The target is a low molecular weight phosphotyrosine protein phosphatase from Dyella.

Target sequence: MIRSVLFVCVGNLCRSPMAACMARHAMPWLHIDSAGLRAPPAQPAHPLAISAMDDWGVDLSAHRTKRLTRELASRHDLILTMDEMLRELIHQQHPSLRGRVQLMESAPIADPYGQPRTAFDACRRQLAGAVEAWTARLASLTAPPAGAAR

Starting minibinder: HMTKLERAKETLLRKLDEADGDFDRLKRAVESATRSNILTVMAWVAFVLEGDGEDPEIDALFEVLYSGDDDD

Modelled complex:
């Protein structure tokens, strides 16, 4: 039974915080968090990620970065990541997580870091589509509360 | 003048050259890295090189890349 989801990217500055914020709004009955394999300690999300999410009416400003740890990973039933290269790195760092790490979608979700706002907008749209698909999939694997919305 | 991406690649390749081991596949990943995946490639290099400890020079690369300016 899936009751918790952890979104993982490298920095926890762009992709995973946007995905987690979208997922919390879509699936408020799940425990949703995010982390990065090399995240800096306790920093806000990237300014362009915050701006891209604000334009969608979703407030990312409270996000603070944190590094993926074995303890954090062990508290989550499902780990979602951005591409196959990241998935394999998570498996190498945390072999006990094999079988719990899945891709957000089959196509890689490119890191928008270091690119213009349009790359963050494209990343946001790709993440939104992936979260929507996962919301439907997880609804079939869990028993969401009555009246929960997408 | 070198960009943050070019500086990161040069540092990563030097560290792989200095390390004991066969890193040809990872060196090719570093050489072909783009802005869209350089942080993932750096995380892999850190993993293979750091073993039981962190490398301050690699940590500094992450800090430089996270610091705001996207390119020189």
């Amino acid at each position: 039974m899936i009751r918790s989801v952890l979104f993982v990217c490298v920095g926890n500055l762009c992709r995973s915080p946007m995905a987690a914020c979208m997922a919390r709004h879509a699936m408020p009955w799940l425990h949703i968090d995010s982390a990065g394999l090399r995240a800096p300690p306790a920093q806000p999300a990237h300014p362009l990620a915050i701006s891209a999410m604000d334009d969608w009416g979703v407030d990312l400003s409270a996000h603070r970065t944190k590094r993926l740890t074995r303890e954090l990973a062990s508290r989550h039933d499902l780990i979602l990541t951005m591409d196959e290269m990241l998935r394999e790195l998570i498996h190498q760092q945390h072999p006990s997580l094999r079988g719990r790490v899945q891709l957000m979608e089959s196509a890689p979700i490119a890191d928008p870091y270091g690119q213009p706002r349009t790359a963050f907008d494209a990343c946001r749209r790709q993440l939104a589509g992936a979260v929507e698909a996962w919301t439907a999939r997880l609804a079939s694997l869990t028993a969401p509360p009555a009246g929960a919305a997408r | 003048h070198m960009t943050k991406l070019e500086r990161a690649k040069e540092t990563l390749l030097r560290k792989l050259d200095e390390a004991d081991g066969d890193f040809d596949r990872l060196k090719r990943a570093v050489e072909s890295a783009t802005r869209s995946n350089i942080l993932t490639v750096m995380a892999w290099v850190a993993f293979v090189l750091e073993g039981d400890g962190e490398d301050p020079e690699i940590d500094a690369l992450f800090e430089v890349l996270y610091s705001g300016d996207d390119d020189d």

All structures here are predicted, and every change in binding is a computational model's judgment of them, not a measurement.

Q: Binder T40, in helix 3, rests against the target's helical residues M85 and L86. What does T40Y do?

A: It is predicted to diminish binding sharply, and the binder can no longer be placed reliably on the target. A likely reason is that a tyrosine ring needs far more room than threonine has here. The starting design remains the running best.

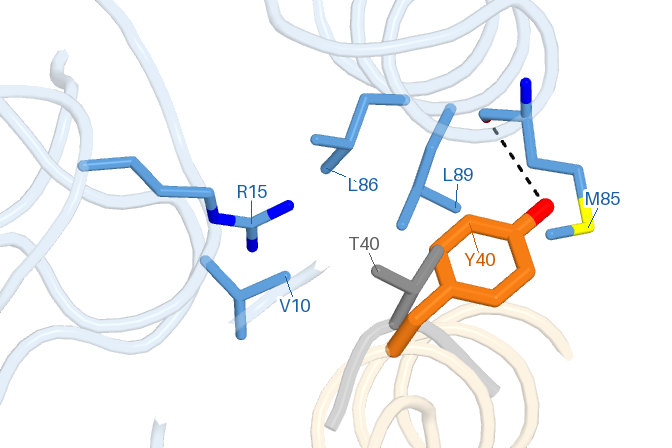
T40Y, with the old side chain in gray, the new one in orange, and target V10, R15, M85, L86 and L89 in blue. Each close-up shows one of several predicted models, with close polar atoms joined by dashes; the text goes by what most predictions agree on, which may be fewer bonds.

Q: In the same helix, binder L39 touches target V10 and Y113, while binder F47 lies against target L89, Q92 and Q93. How does L39I with F47W fare?

A: This variant is predicted to bind worse and is dropped. Both new residues keep the old partners, but other contacts shift. Binder A43 and L65 gain contacts, while binder E54 loses its salt bridge to target R67 and binder Y66 leaves target P40. The altered shapes may nudge the whole binder, though neither swap can be blamed alone.

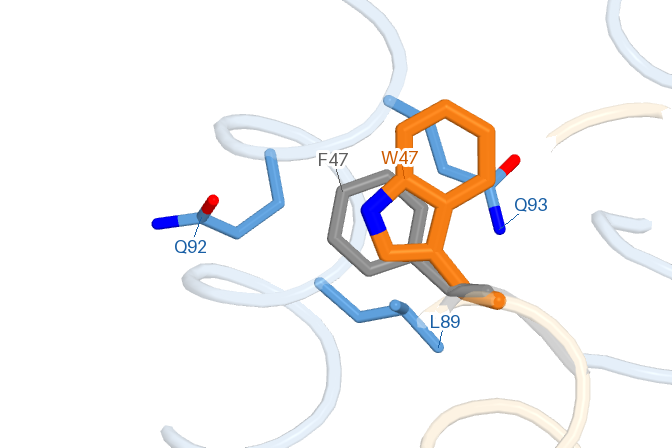
F47W beside target L89, Q92 and Q93.

Q: Binder L39 meets target V10 and Y113, binder V41 touches target M85, and binder E50 forms a salt bridge with target R38. What follows from L39V, V41I and E50R, all in helix 3?

A: The combination is computed to be unfavorable and is not kept. I41 still touches target M85, but the shorter V39 no longer reaches target Y113, and R50 finds no lasting partner. Both the lost packing and a positive charge facing the target's arginine could contribute.

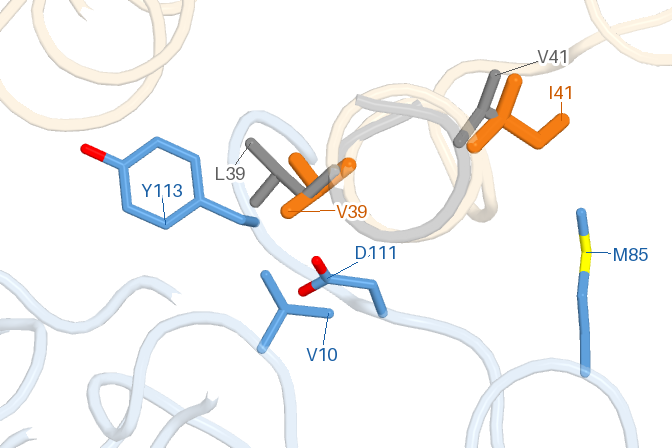
L39V and V41I with target V10, M85, D111 and Y113.

Q: Binder S36, in a loop, shares a backbone-to-backbone hydrogen bond with target D111. Binder F62, in helix 4, leans on target R38. What happens with S36I and F62W?

A: The pair is far inferior by the score and is discarded. No dependable bound arrangement emerges, so contacts cannot explain the result. Both swaps add bulk, which suggests crowding at one site or both.

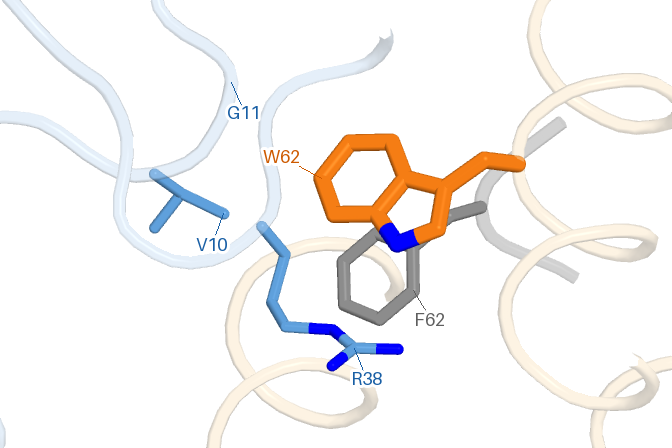
F62W near target V10, G11 and R38.

Q: Binder W44, in helix 3, contacts target M85, E88, L89 and Q92 and hydrogen-bonds to the M85 backbone. What if W44Y is paired with S36D, at the loop position bonded to target D111?

A: The variant is predicted to bind much worse, so the running best stands. Y44 hydrogen-bonds to target E88 and Q92 in place of the M85 backbone. D36 keeps its backbone bond, touches target A110 and hydrogen-bonds to target Q115. These contacts do not readily explain so large a drop, although the new aspartate may be repelled by target D111.

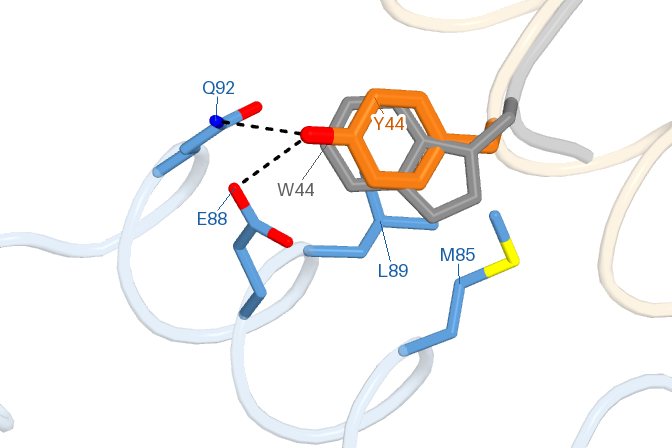
W44Y among target M85, E88, L89 and Q92.

Q: Binder D59, in helix 4, forms a salt bridge with target R38. What is the effect of D59E?

A: Predicted binding is about the same, and D59 stays. Glutamate makes the same salt bridge, probably because the flexible arginine can accommodate an acid that is one carbon longer.

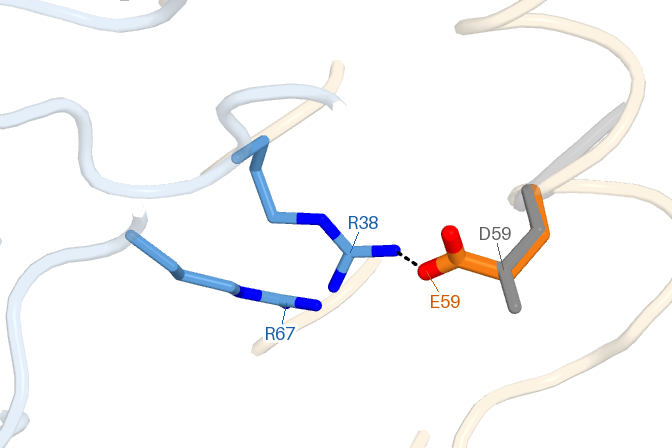
D59E with target R38 and R67.

Q: Binder loop residue R35 touches target Q115 and hydrogen-bonds to the backbone of target G114. Binder A43, in helix 3, just grazes target V10, R38 and L89, and binder loop residue D70 has no regular partner. How do R35E, A43V and D70E perform together?

A: They are predicted to diminish binding greatly and are set aside. The model cannot settle on a complex. An added negative charge near target D111, or a branched side chain in the alanine's space, might be responsible.

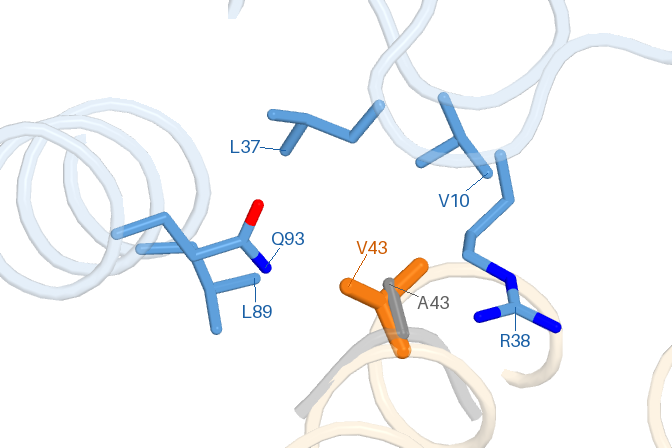
A43V surrounded by target V10, L37, R38, L89 and Q93.

Q: The ring of binder F47 sits against L89, Q92 and Q93 on a target helix. What does F47M do alone?

A: The swap is computed to be unfavorable and is not adopted. Methionine touches the same residues, so the contacts offer no explanation. Its flexible chain may cost more to hold in place, or may match this surface less closely.

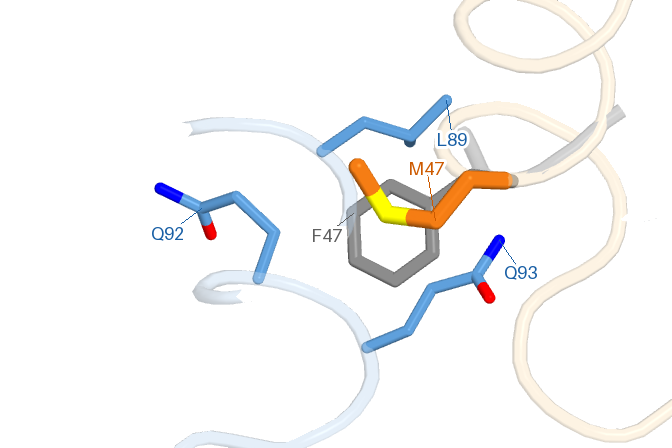
F47M against target L89, Q92 and Q93.

Q: In helix 4, binder L65 only brushes target Y113. Binder Y66 contacts target G11, L13, P40 and Y113, hydrogen-bonds to the backbone of target R38, and uses its own backbone to bond with Y113. What comes of L65Q with Y66L?

A: The variant is roughly level by the score, leaving the running best unchanged. Q65 remains peripheral. L66 keeps the packing with target L13 and Y113 and the backbone bond to Y113, but gives up the rest. Unless the swaps offset each other, those retained contacts may supply most of this position's value.

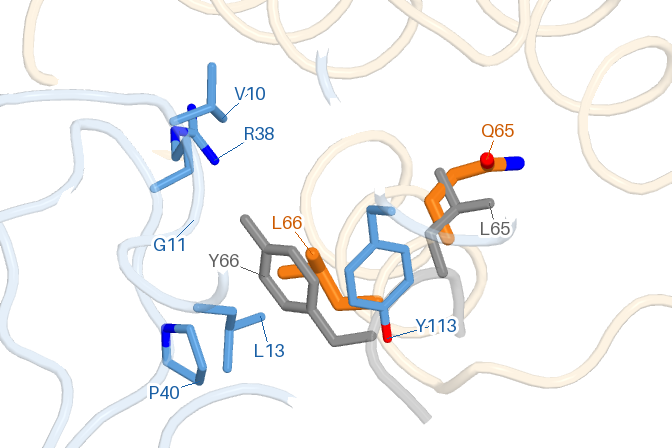
Y66L and L65Q with target V10, G11, L13, R38, P40 and Y113.

Q: Binder S36 pairs its backbone with that of target D111, while binder E50 and F62 both engage target R38. What is the result of S36P, E50R and F62Y?

A: This variant is predicted to bind far worse and is dropped, with no trustworthy placement to inspect. Proline restricts the backbone and has no amide hydrogen, so it could disrupt the pairing with D111. The charge reversal near R38 is another plausible cause.

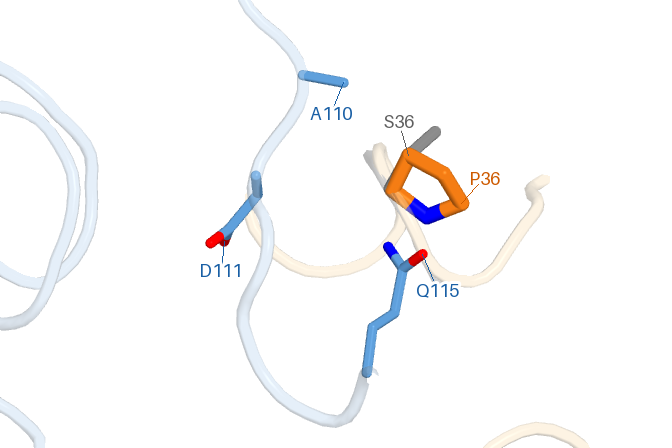
S36P next to target A110, D111 and Q115.

Q: Binder A43 lies just within reach of target V10, R38 and L89, and binder E50 pairs its charge with R38. How does A43V with E50Q compare with the running best?

A: It is inferior by the score and is not carried forward. V43 makes fuller contact with target R38 and L89, but neutral Q50 loses the salt bridge. Binder F47 also parts from target L89, and binder E54 from target R67. The new packing apparently fails to repay these losses.

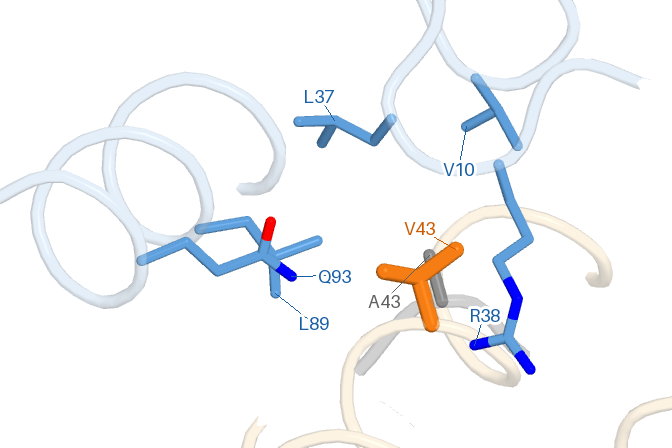
A43V with target V10, L37, R38, L89 and Q93.

Q: A43M changes the same binder alanine, at the edge of target V10, R38 and L89, and D59Y replaces a binder acid that bridges to R38. What do they do together?

A: They are computed to be strongly unfavorable, and neither is kept. The binder's position on the target becomes uncertain. Tyrosine cannot supply the aspartate's charge, and both larger residues may crowd R38.

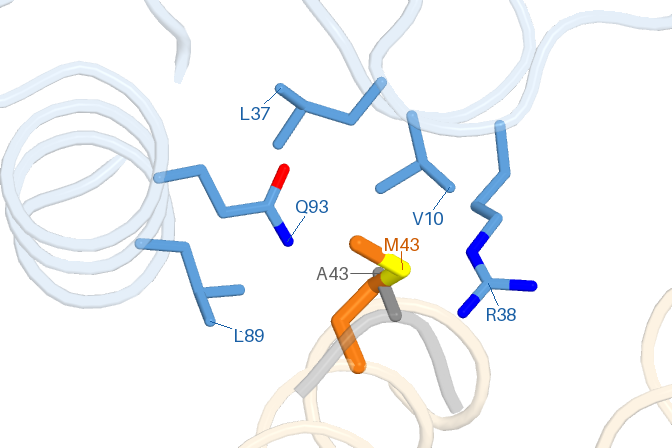
A43M amid target V10, L37, R38, L89 and Q93.

Q: Binder R35 contacts target G114 and Q115, binder V41 meets target M85, and binder D70 makes no lasting contact. What about R35H, V41A and D70Q?

A: Binding is predicted to change little, and the running best holds. H35 stays against Q115 without the bond to G114, A41 only skims M85, and binder S36 gains contact with target A110. Either the lost contacts matter little, or gains and losses cancel.

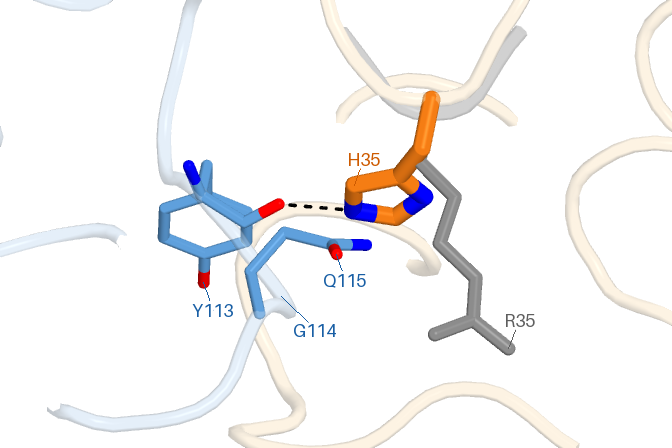
R35H beside target Y113, G114 and Q115.

Q: Binder F47 covers target L89, Q92 and Q93. Binder E50 forms a salt bridge with target R38, and binder loop residue E54 forms one with target R67. Where do F47L, E50L and E54Q leave the design?

A: The variant is predicted to bind much worse and is discarded. It yields no reliable complex, so the cause is uncertain. Neither leucine nor glutamine can form a salt bridge, and removing two acids that face target arginines is a plausible cost. The loss of the ring at 47 may also play a part.

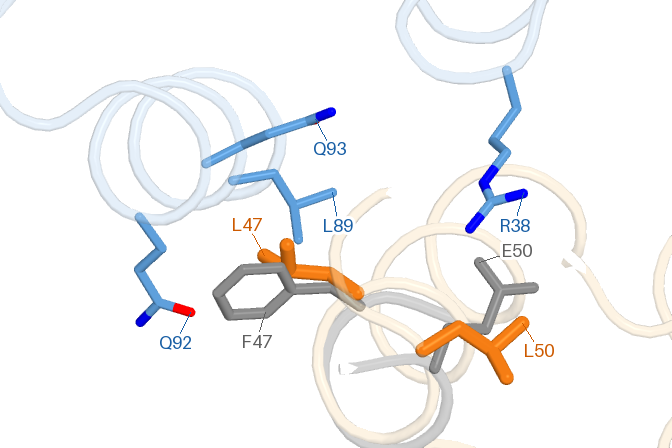
F47L and E50L with target R38, L89, Q92 and Q93.

Q: Binder R35 lies along target Q115 and donates a hydrogen bond to the backbone of target G114. What does R35L do alone?

A: It is predicted to boost binding, and this variant becomes the running best. Leucine keeps the contact with Q115 and gives up the hydrogen bond. A compact nonpolar side chain may settle against this loop without the cost of ordering arginine and stripping water from its charge.

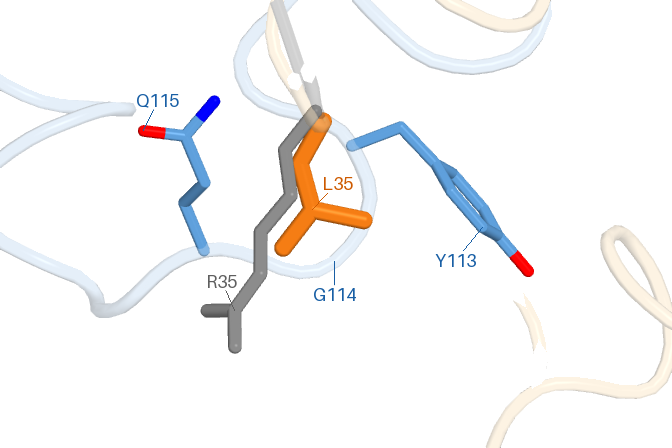
R35L alongside target Y113, G114 and Q115.

Q: Binder A43 lightly meets target V10, R38 and L89. Its neighbor W44 spans target M85, E88, L89 and Q92 and bonds to the M85 backbone. With L35 in place, what follows from A43L and W44Y?

A: By the score, the pair is inferior, and it is not kept. L43 reaches target L37, R38 and L89, and the backbone of binder G53 gains a hydrogen bond to R38. However, Y44 lacks the bond to M85, and both it and binder F47 lose touch with target Q92. The larger residue at 43 may prop helix 3 away from the target helix, though its effect is not isolated.

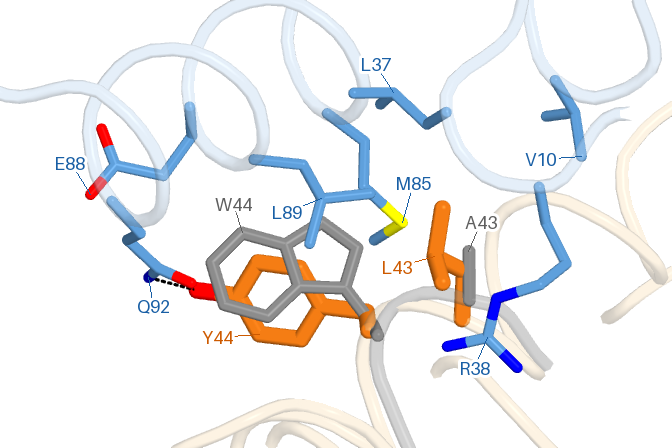
W44Y and A43L with target V10, L37, R38, M85, E88, L89 and Q92.

Q: Binder L39 rests on target V10 and Y113. Target R38 is held by a salt bridge from binder E50 and by the ring of binder F62. How do L39I, E50Q and F62I fare?

A: Together they are predicted to diminish binding, so the running best stays. I39 keeps its partners, but Q50 has no lasting contact and I62 hardly reaches R38. Binder A43 and A46 gain contact with that arginine, while binder L35 and S36 let go of target Q115 and binder F47 leaves target Q92. The alanines are probably poor substitutes for a charge and a ring.

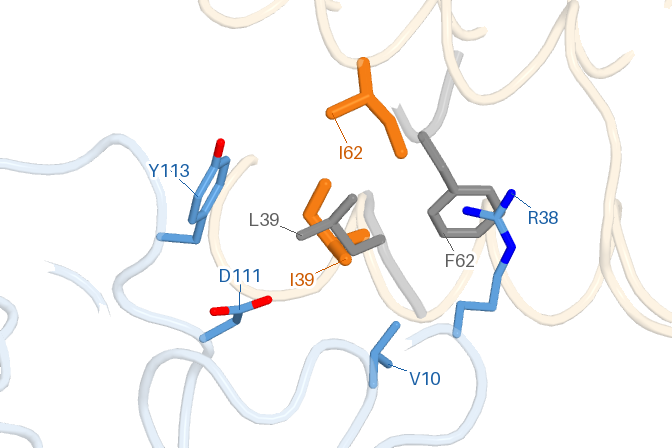
L39I and F62I near target V10, R38, D111 and Y113.

Q: In the running best, binder S36 hydrogen-bonds to target Q115 as well as to the backbone of target D111. Binder W44 lies on target M85, E88, L89 and Q92, and binder F47 on target L89, Q92 and Q93. What happens with S36G, W44Y and F47V?

A: This variant is predicted to bind better, and all three swaps join L35 in the running best. G36 keeps only the backbone bond. Y44 retains the tryptophan's packing partners and hydrogen-bonds to Q92 instead of M85, while V47 touches L89 and Q93. Binder F62 gains target V10, and binder Y66 loses its contact with target G11 and its bond to target R38. Three smaller residues may let the binder seat more closely. No single swap can take the credit, and since W44Y also appears in two unfavorable variants, any benefit from it may depend on its neighbors.

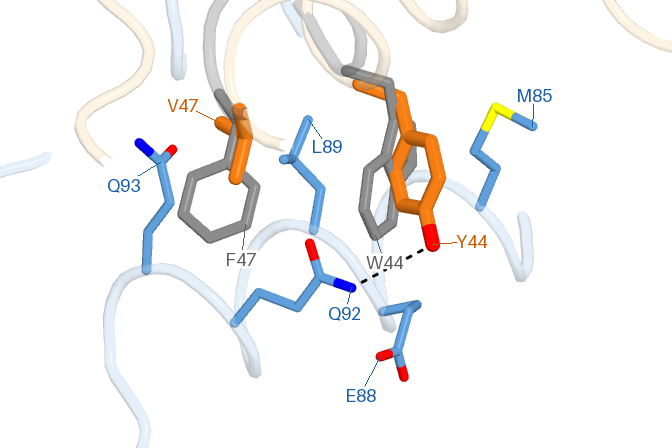
W44Y and F47V against target M85, E88, L89, Q92 and Q93.

Q: Binder R25, in helix 2, has no regular contact with the target, and binder V41 touches target M85. What is the effect of R25K with V41L?

A: The pair is computed to be favorable, and both swaps enter the running best. K25 still has no lasting partner, L41 stays against M85, and binder Y44 loses its hydrogen bond to target Q92. These contacts do not explain the gain. Leucine suits a helix better than valine and may fit the methionine more snugly, but K25 could also contribute.

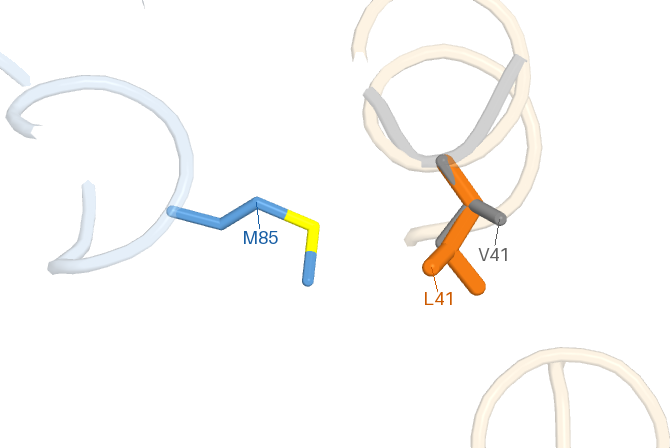
V41L beside target M85.

The overall best design carries R25K, R35L, S36G, V41L, W44Y and F47V. It is predicted to bind far better than the starting minibinder, and its interface is modelled with confidence.

Final sequence: HMTKLERAKETLLRKLDEADGDFDKLKRAVESATLGNILTLMAYVAVVLEGDGEDPEIDALFEVLYSGDDDD

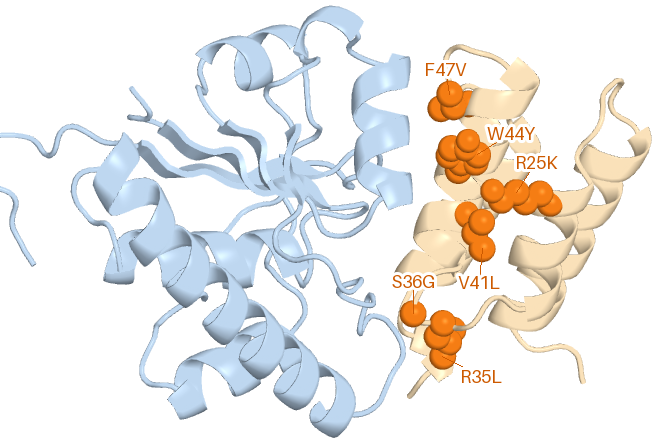
The final complex, with the target in pale blue, the binder in pale orange and the side chains that differ from the start as orange spheres.

The predictions favor a binder that lays a largely nonpolar face of helix 3 along the target helix running from M85 to Q93. Binder T40 meets target M85 and L86, binder L41 and Y44 share M85, and binder Y44 and V47 share target L89. Moderate size appears to suit this face, although Y44 and V47 are favored only as a set with G36. Tyrosine at 40 and methionine at 47 are each disfavored alone, and so is every variant that enlarges binder A43.

At the target loop from D111 to Q115, the predictions favor leucine at binder position 35 and a small, uncharged residue at 36 whose backbone can pair with D111. Variants with isoleucine, aspartate or proline at 36 all fall far behind, though each carries other swaps. Target Y113 is best served by binder L39 and a sizable hydrophobic residue at 66, where tyrosine is kept and leucine seems tolerated.

Around target R38, the predictions favor an acid at binder position 59, either aspartate or glutamate, and phenylalanine at 62. Every variant that replaces binder E50 is also predicted to bind worse, so keeping that acid is the cautious choice, even though it is never changed alone and its salt bridge is absent from the final model.